# Replacements at the interface between an antibody Fv and a RidA family protein

## The starting complex

The starting design is an antibody Fv that sits against a RidA family protein from Minwuia, with both its heavy and light chains touching the target.

Target: MKPEMIVPDGQGWAPKHFHMAPATRAKGMIWMSGVVANQSEAGDGAMEAAIEQAFETIGQTLAAAGSDWDHVVDITSYHTDLDGQMKTFMAVKDRYLKGPDYPAWTAISITALAIPTGVVEIKVTAVEKDG

Starting design: VH: DVQLQESGPSLVKPSQTLSLTCSVTGDSITNGSWSWIRKFPGNRLEYMGYVRRNGNIYYNPSLKSRISITRDTSKNQYYLDLNSVTTEDTATYYCANLFLDYWGQGTLVTVSA VL: DIVLTQSPATLSVTPGNSVSLSCRASQSVINYLHWYQQKSHESPRLLIKYASERASGIPSRFSGSGSGTDFTLSINSVETEDFGMYFCQQALLNPLTFGGGTKLEIK

Predicted structure:
């Protein structure tokens, strides 16, 4: 059985121009491409807004794939400045991943993202909701 | 209100090293990521490289063996060194933040014998 | 490197008229395309970020559109203070690159 490609509205650029799926779904599992929180201007408020937008995008992709925040099993966050970003990242993350059951989480520091103004890239794996 | 100011020589001889300083006021340079850009005669802009707030550096591959970007957090300054210059390096040099919404005034450097 | 081609190279306009400036990328930059204005003896000024978002303090007569490879900066009712150079810049991939510029001059 061939995996399904999930393309939420507004993410058609991913398969069309970059030959990648916003998410793939197979056997009840959902693998998302990493979502980059991209900061549009200087300042910590802009960093928070960028991270929040990344989480909004993840939520939209989860919904399109038949999942939700309660069905996320694993998150990896790739930080361009872990020490300077973690407080803000955790604050935003807590607004979407509220518990009491939390996904696995790995956070690491990296030298750079492909997008030069990227703050953090967030990789999510989820399962479908039980129908 | 972050402000950037370039300083350094206006004339450099071929084969020498072009060295410029960017002085940042209004914030600590450890709170931002900082770039060098140059504009050639004829209005062509070239992104030269940057230093991120975590200290990581990127150099444009077209310059990689000749360029060095460093910073001194105690002076709130960052620097450009461009080795082995030729007349083709004559340009107006700008410092700017990574987002390119804050720019210095620019400084013309002429490379001439 | 992602090449940005701006056209026209020079655009002569009478103040009060509207103009459109083109930027074409050699490969998709999604919406990671910014526009700058540079007047004589000044540093570049950010006008439009991410193809269509006006930067802080930029008059509403400036607008941007496009995505992928084709982008447009529009100036509705050009004012005398708008004459100068306009550059597009892609912010998707290193090395960051600029277009060759369009000179907007008085007719």
């Amino acid at each position: 059985m061939k995996p399904e490609m999930i393309v939420p509205d507004g993410q058609g650029w991913a398969p069309k121009h970059f030959h990648m799926a916003p998410a793939t779904r197979a056997k009840g599992m959902i693998w998302m491409s990493g979502v980059v929180a991209n900061q549009s201007e200087a300042g910590d408020g802009a960093m928070e807004a960028a991270i929040e937008q990344a989480f909004e995008t993840i939520g939209q992709t989860l919904a399109a794939a038949g999942s939700d925040w309660d069905h996320v099993v694993d998150i990896t966050s790739y930080h361009t400045d872990l020490d300077g970003q973690m407080k803000t990242f955790m604050a935003v993350k807590d607004r979407y991943l509220k518990g009491p059951d939390y996904p696995a989480w790995t956070a690491i520091s990296i030298t750079a993202l492909a997008i030069p103004t990227g703050v953090v890239e967030i990789k999510v794996t989820a399962v479908e909701k039980d129908g | 209100d972050v402000q950037l100011q370039e300083s350094g020589p206006s004339l450099v001889k071929p084969s020498q090293t072009l060295s410029l300083t960017c002085s940042v006021t209004g914030d600590s340079i450890t709170n931002g990521s900082w770039s060098w850009i140059r504009k050639f005669p004829g209005n062509r802009l070239e992104y030269m490289g940057y230093v991120r707030r975590n200290g990581n550096i990127y150099y444009n591959p077209s310059l990689k063996s000749r360029i060095s970007i460093t910073r001194d957090t105690s002076k709130n300054q960052y620097y450009l060194d461009l080795n082995s210059v030729t007349t083709e390096d004559t340009a107006t040099y700008y410092c700017a933040n990574l987002f390119l919404d804050y720019w210095g005034q620019g400084t013309l450097v002429t490379v001439s014998a | 490197d992602i090449v940005l081609t701006q056209s026209p190279a020079t655009l002569s306009v009478t103040p009060g008229n509207s103009v459109s400036l083109s930027c074409r990328a050699s490969q998709s930059v999604i919406n990671y395309l910014h526009w700058y204005q540079q007047k004589s003896h000044e540093s570049p000024r950010l006008l439009i970020k991410y193809a269509s978002e006006r930067a802080s303090g930029i008059p509403s007569r400036f607008s941007g559109s496009g995505s992928g490879t084709d982008f447009t900066l529009s100036i509705n009712s050009v004012e005398t203070e708008d004459f100068g150079m306009y550059f597009c810049q892609q912010a998707l991939l290193n090395p960051l690159t600029f277009g060759g510029g369009t000179k907007l001059e008085i007719k």

Every structure and binding effect described here is computed, not measured. Numbering is sequential along each chain. Binder residues are marked heavy or light, and all others belong to the target.

In CDR-H2, heavy Arg53 forms a salt bridge with Asp81, while heavy Arg52, Asn54 and Asn56 hydrogen-bond to the backbones of Pro116, Thr80 and Thr111, respectively. In CDR-H3, heavy Leu98 and Phe99 meet Thr117, and the phenylalanine also lies along the Gln39–Ala42 loop. Light Ser28 and Ile30 face a helical patch of Trp13, His17 and Phe18. Light Tyr32 and Tyr50 engage Asn38, light Lys49 pairs with Glu41, and light Leu92 and Leu96 rest against Ile115 and Pro116, respectively.

Each mutant is made from, and compared with, the parent sequence, meaning the best design up to that point.

## The heavy-chain loops and the light-chain flank

If the binder undergoes heavy p.Asn54Thr/p.Asp101Asn, its complex with the target is predicted to form as readily as before. Heavy Thr54 trades the hydrogen bond to the Thr80 backbone for contact with Asp81. Heavy Asn101, now uncharged, settles closer to Glu41, and light Tyr50 gains a bond to the Asn38 backbone. These changes may offset one another, and neither replacement is kept.

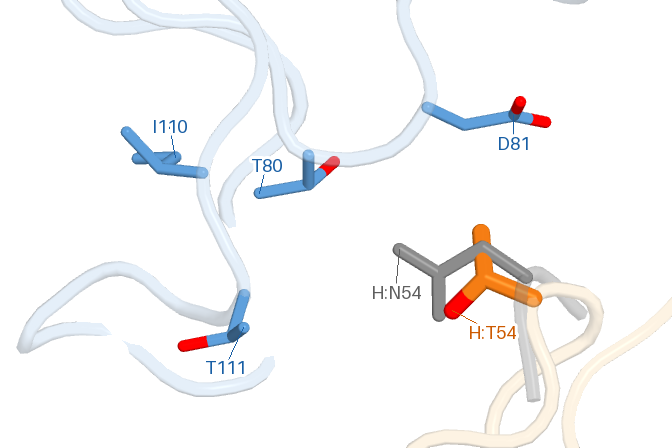
Heavy p.Asn54Thr near Thr80, Asp81 and Thr111, with the old side chain gray, the new one orange and target residues blue. Here and below, any dashes link polar atoms that lie close in one sampled model; only those that persist from model to model count as bonds in the text.

Against the target, heavy p.Phe99Tyr/light p.Ser28Phe performs better than the parent sequence in the prediction. Heavy Tyr99 retains the contacts of phenylalanine and adds Ser40, bringing a hydroxyl to a polar loop. Light Ser28 meets only His17, whereas the larger light Phe28 also reaches Trp13 and Phe18, plausibly covering aromatic surface that serine leaves exposed. The credit cannot be divided, and both replacements enter the parent sequence.

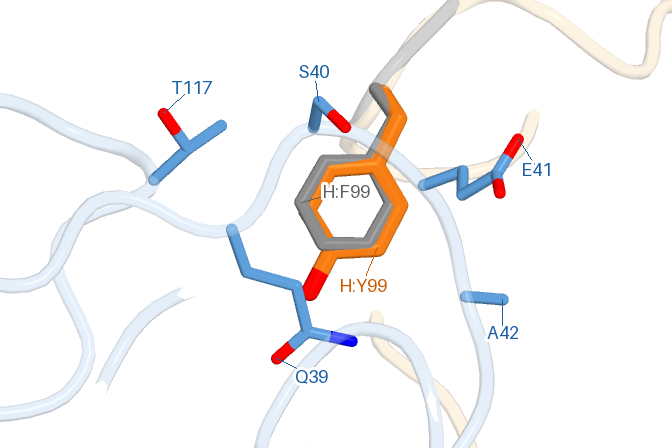
Heavy p.Phe99Tyr beside the Gln39–Ala42 loop and Thr117.

The light p.Leu92Ile mutant is expected to bind about as well as the parent sequence. In CDR-L3, leucine rests against Ile115, while its β-branched isomer only grazes that residue and its neighbors. Heavy Arg52 gains contact with Thr80. Either aliphatic shape appears acceptable, and leucine stays.

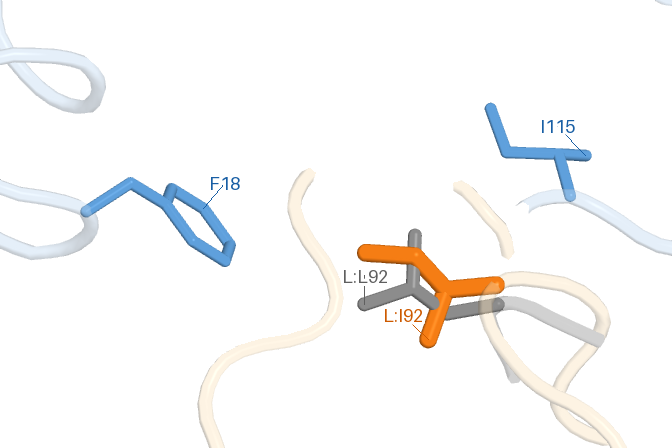
Light p.Leu92Ile near Phe18 and Ile115.

With heavy p.Arg53Tyr/p.Tyr99Phe, the binder is predicted to grip the target less well. Heavy Tyr53 lies against Thr80 and Asp81 and hydrogen-bonds to their backbone, but cannot form the salt bridge. Heavy Phe99 touches the same residues as tyrosine. The lost charge pair is the more visible explanation, although the missing hydroxyl may contribute. The pair is discarded.

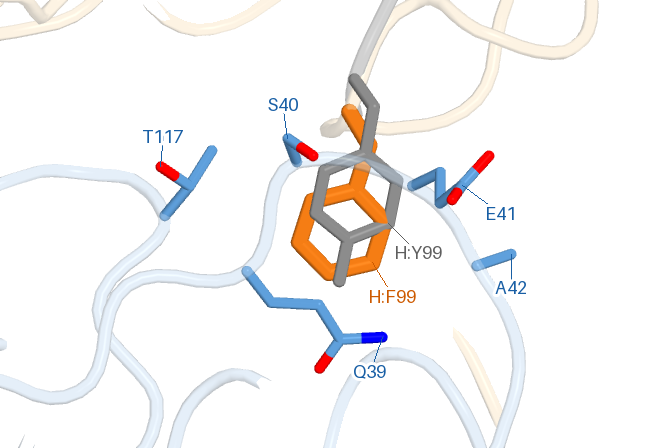
Heavy p.Tyr99Phe with the Gln39–Ala42 loop and Thr117.

Given heavy p.Arg52Trp/p.Asn97Val, the modelled binder engages the target less readily. Heavy Trp52 loses arginine's hydrogen bond to the Pro116 backbone and merely brushes Thr80 and Gly118, suggesting that a rigid ring substitutes poorly for a long, flexible donor. Heavy Val97 gives up a faint contact with Ala42, and heavy Leu98 leaves Thr117. The parent sequence stands.

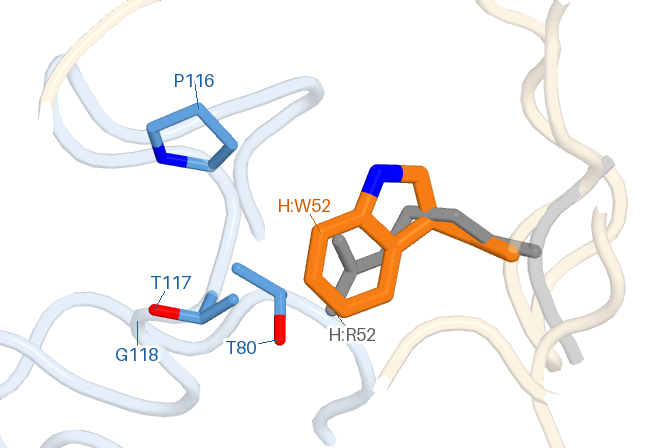
Heavy p.Arg52Trp near Thr80, Pro116 and Gly118.

## The helical patch and CDR-L3

Carrying light p.Phe28Arg/p.Leu93Thr, the binder is expected to bind worse than the parent sequence. Light Arg28 hydrogen-bonds to His17 but relinquishes Trp13 and Phe18. Light Thr93, smaller and more polar than leucine, only skims Ala114 where leucine sits firmly. Both replacements reduce nonpolar contact, which may outweigh the new bond, and neither is retained.

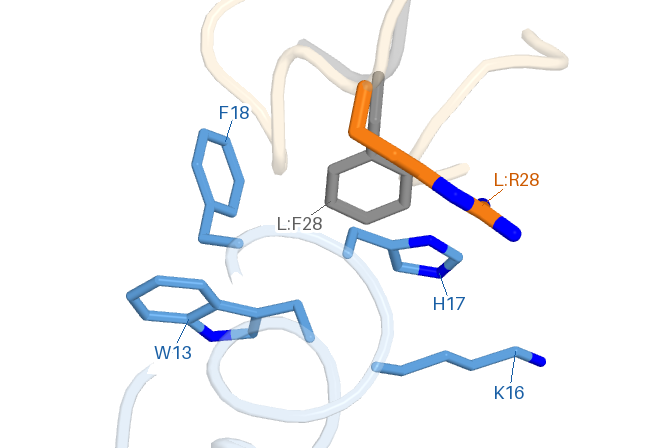
Light p.Phe28Arg facing Trp13, His17 and Phe18.

If the binder undergoes heavy p.Asn54Thr/light p.Leu93Phe, the complex is predicted to form more readily. Light Phe93 keeps Ala114 and extends to Phe18, placing another ring against the aromatic patch. Heavy Thr54 again loses the Thr80 bond while touching Asp81. Elsewhere, heavy Asp101 gains contact with Glu41 and a bond to the Ala42 backbone. The earlier neutral mutant containing heavy Thr54 points toward the phenylalanine as the cause, without isolating it. Both replacements are carried forward.

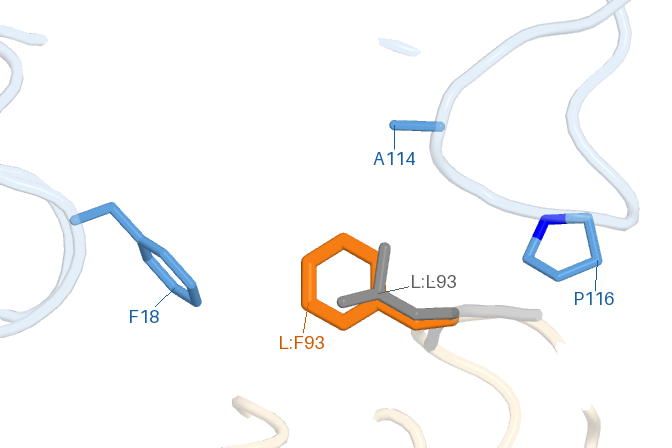
Light p.Leu93Phe near Phe18, Ala114 and Pro116.

## The acidic loops and the Ile115 surface

Against the target, heavy p.Arg52Thr/p.Asp101Leu is computed to perform worse than the parent sequence. Heavy Thr52 has no stable contact, presumably being too short to reach Thr80 and the Pro116 backbone as arginine does. Heavy Leu101 removes a negative charge close to Glu41, but also the bond to Ala42. Heavy Asn56 and light Tyr50 lose their bonds to the target backbone too. Any relief of repulsion seems insufficient, and the mutant is set aside.

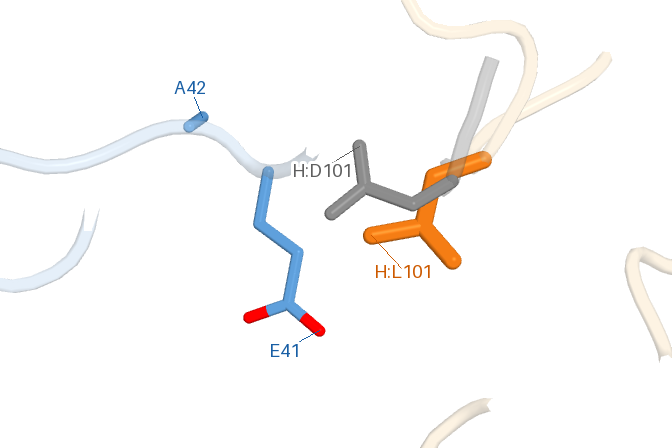
Heavy p.Asp101Leu beside Glu41 and Ala42.

The heavy p.Arg53Gln/p.Tyr99Asn mutant is expected to bind far less avidly than the parent sequence. Heavy Gln53 hydrogen-bonds to Asp81 but offers no countercharge. Heavy Tyr99, which in this parent sequence also hydrogen-bonds to Gln39, spans the loop and Thr117. Asparagine manages only Ser40 and a bond to the Gln39 backbone. New hydrogen bonds apparently cannot make up for losing both a salt bridge and a broad ring, and neither replacement is kept.

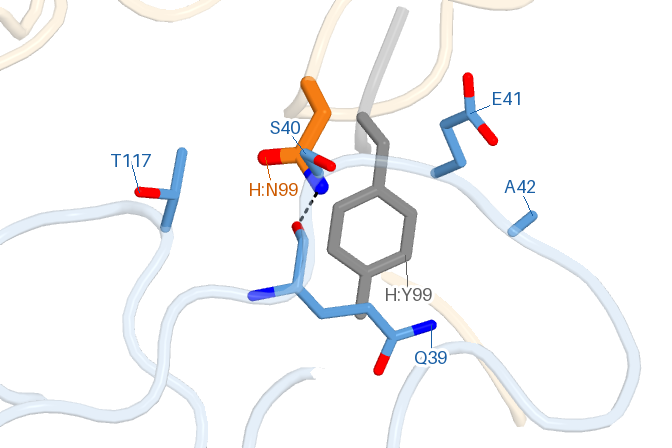
Heavy p.Tyr99Asn against the Gln39–Ala42 loop and Thr117.

With light p.Leu92Ile, now on the updated parent sequence, the binder is expected to grip the target about the same. Isoleucine again loosens the contact with Ile115. Heavy Asn56 loses its Thr111 bond and heavy Leu98 leaves Thr117, so these contacts may count for little. Leucine remains.

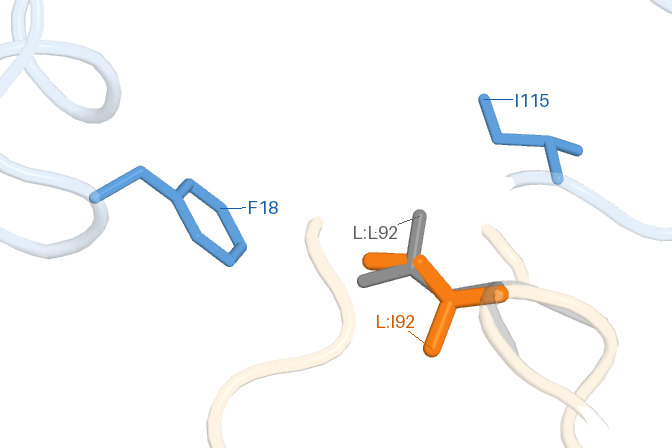
Light p.Leu92Ile alongside Phe18 and Ile115.

## CDR-L1 and CDR-H2 at their target patches

Given heavy p.Asn56Arg/light p.Phe28Ser, the binder is predicted to bind less readily. Heavy Arg56 still touches Thr111 but lacks the bond to its backbone. Light Ser28 hydrogen-bonds to His17 and leaves Trp13 and Phe18. As with arginine at that position, a polar bond seems a poor exchange for aromatic contact, though the heavy replacement may share the cost. The parent sequence is unchanged.

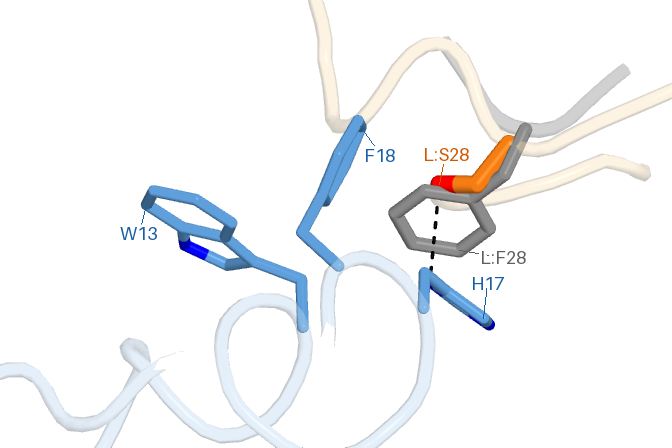
Light p.Phe28Ser opposite Trp13, His17 and Phe18.

Carrying heavy p.Asp101Met/light p.Phe28Ser, the modelled binder binds far worse than the parent sequence. Serine again reaches only His17. Heavy Met101 touches Glu41 without charge repulsion but loses the Ala42 bond. Heavy Tyr102 also leaves Ala42, heavy Tyr99 loses its bond to Gln39, and light Tyr50 loses its bond to the Asn38 backbone. Weakening separate patches together could explain the size of the drop. Both replacements are discarded.

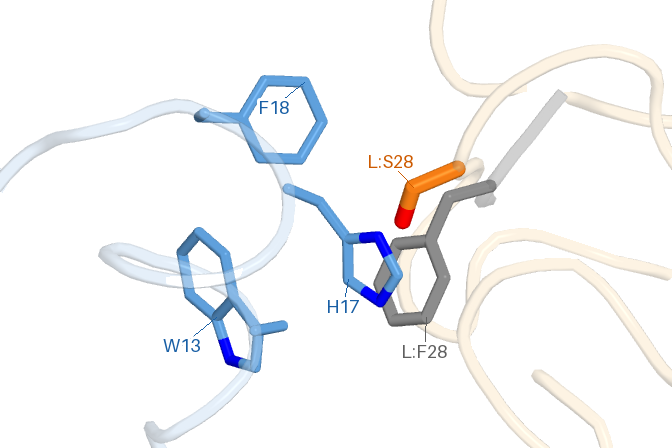
Light p.Phe28Ser near Trp13, His17 and Phe18.

If the binder undergoes heavy p.Thr54Phe/light p.Leu96Asn, the complex is expected to form as readily as before. Heavy Phe54 extends from Asp81 to Gly84, while polar light Asn96 largely withdraws from Pro116, so gain and loss may cancel. Heavy Arg53 switches its salt bridge from Asp81 to Asp44 and thus still has an acidic partner. The mutant is not adopted.

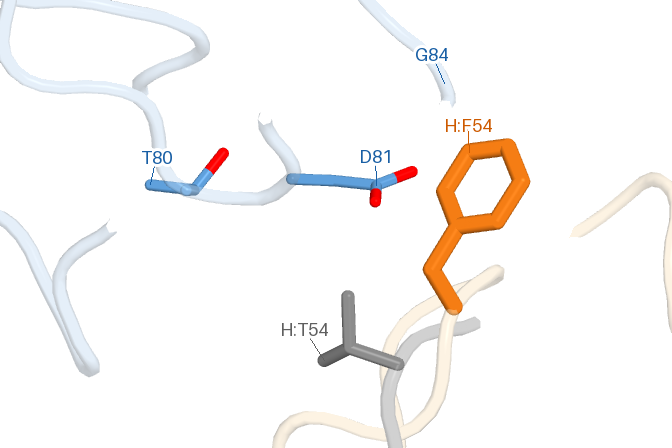
Heavy p.Thr54Phe near Thr80, Asp81 and Gly84.

Against the target, heavy p.Arg53Phe performs far worse than the parent sequence in the prediction. The ring rests against Asp81 but offers its carboxylate neither charge nor a hydrogen bond. Heavy Asn56 also loses its Thr111 bond, and heavy Asp101 leaves Glu41. This single replacement isolates heavy position 53 and supports the inference that its positive charge matters. Arginine stays.

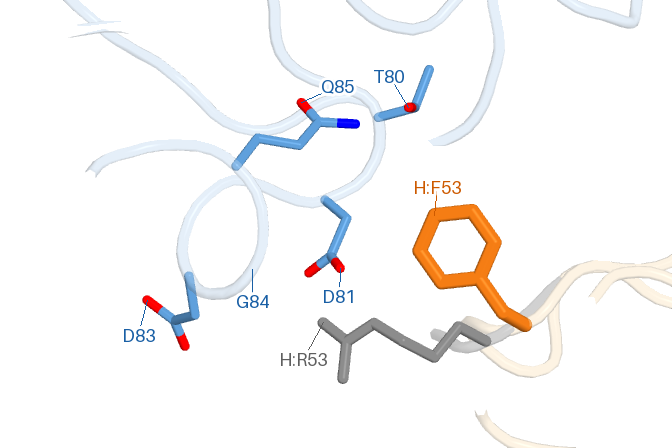
Heavy p.Arg53Phe near Thr80, Asp81, Asp83 and Gly84.

The heavy p.Arg53Leu/light p.Phe28His mutant is predicted to bind less avidly than the parent sequence. Heavy Leu53 forfeits the salt bridge and scarcely reaches Asp81. The smaller, more polar ring of light His28 keeps Trp13 and His17 but misses Phe18. Either loss could contribute, and the contacts do not show why the drop is milder than with heavy Phe53 alone. Neither replacement is retained.

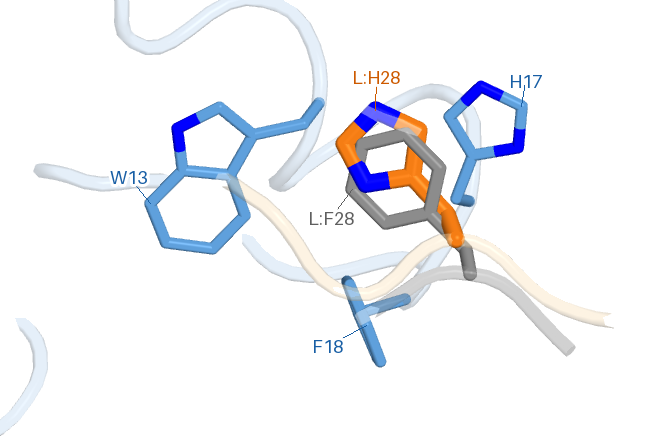
Light p.Phe28His facing Trp13, His17 and Phe18.

## The light-chain loops from Trp13 to Pro116

With light p.Phe28Ser/p.Ala91Thr, the binder is predicted to grip the target less well. Light Thr91, like alanine, stays at the fringe of Ile115 and Pro116, while serine once more abandons Trp13 and Phe18. Light Leu92 gains contact with Phe18, apparently without compensating. The lost ring is the likelier cause, and the parent sequence stands.

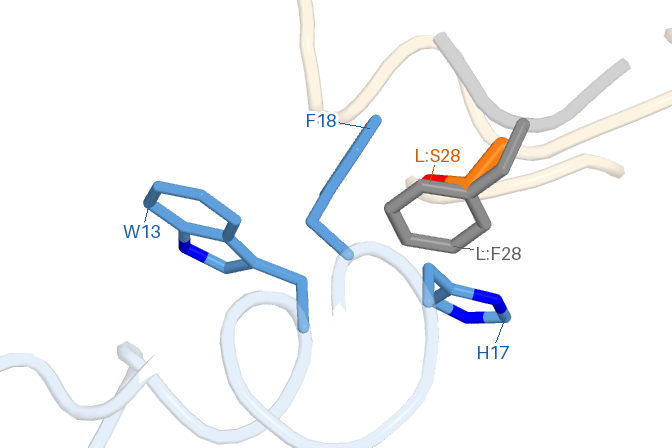
Light p.Phe28Ser with Trp13, His17 and Phe18.

Given light p.Asn94Ala, the binder is computed to bind the target more readily. Asparagine lies against Pro116, whereas alanine only brushes it and Ala114. Light Lys49 gains contact with Ser40. The contacts do not clearly explain the improvement, though removing a polar amide from beside a nonpolar surface might help. The replacement is kept.

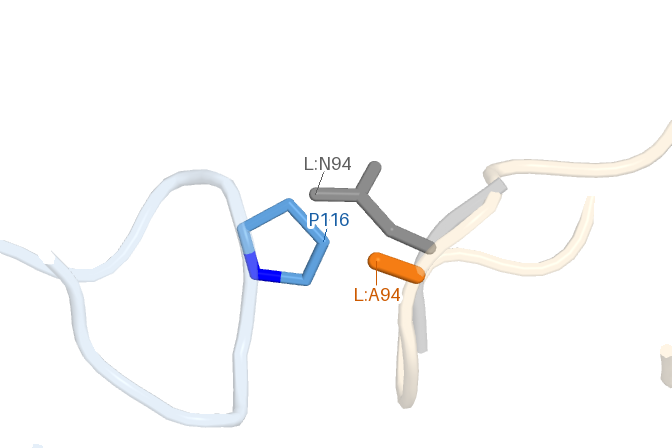
Light p.Asn94Ala beside Pro116.

## The resulting design and what the target favors

The best design carries heavy p.Asn54Thr/p.Phe99Tyr and light p.Ser28Phe/p.Leu93Phe/p.Asn94Ala. It is predicted to bind far better than the starting design, and its interface is modelled with confidence.

Final design: VH: DVQLQESGPSLVKPSQTLSLTCSVTGDSITNGSWSWIRKFPGNRLEYMGYVRRTGNIYYNPSLKSRISITRDTSKNQYYLDLNSVTTEDTATYYCANLYLDYWGQGTLVTVSA VL: DIVLTQSPATLSVTPGNSVSLSCRASQFVINYLHWYQQKSHESPRLLIKYASERASGIPSRFSGSGSGTDFTLSINSVETEDFGMYFCQQALFAPLTFGGGTKLEIK

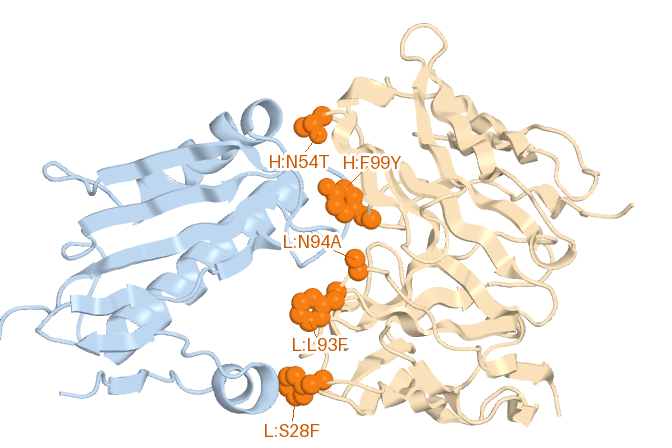
The whole final complex, with the target pale blue, the binder pale orange and side chains that differ from the start as orange spheres.

The predictions favor hydrophobic rings against Trp13, His17 and Phe18, supplied by phenylalanine at light 28 and 93, with light Ile30 alongside. At Asp81 they favor a positive charge, supplied by heavy Arg53. They also favor the long donor heavy Arg52, which in the final model reaches the Pro116 and Gly118 backbones. Along the Gln39–Ala42 loop they favor a broad aromatic side chain, heavy Tyr99, with heavy Asp101 bonding to Ala42 despite the nearby Glu41. Light Tyr32, Lys49 and Tyr50 contribute contacts here but are untested.

Near Pro116, a small alanine is preferred to asparagine at light 94. Light 92 accepts leucine or isoleucine, and heavy 54 appears tolerant of varied side chains.

The predictions disfavor uncharged residues at heavy 53, tryptophan or threonine at heavy 52, serine, arginine or histidine at light 28, asparagine at heavy 99, and hydrophobic residues at heavy 101. Of these, only phenylalanine at heavy 53 is tested alone, so the rest are inferences from paired replacements. Throughout, a new hydrogen bond does not appear to repay the loss of a salt bridge or of broad aromatic contact.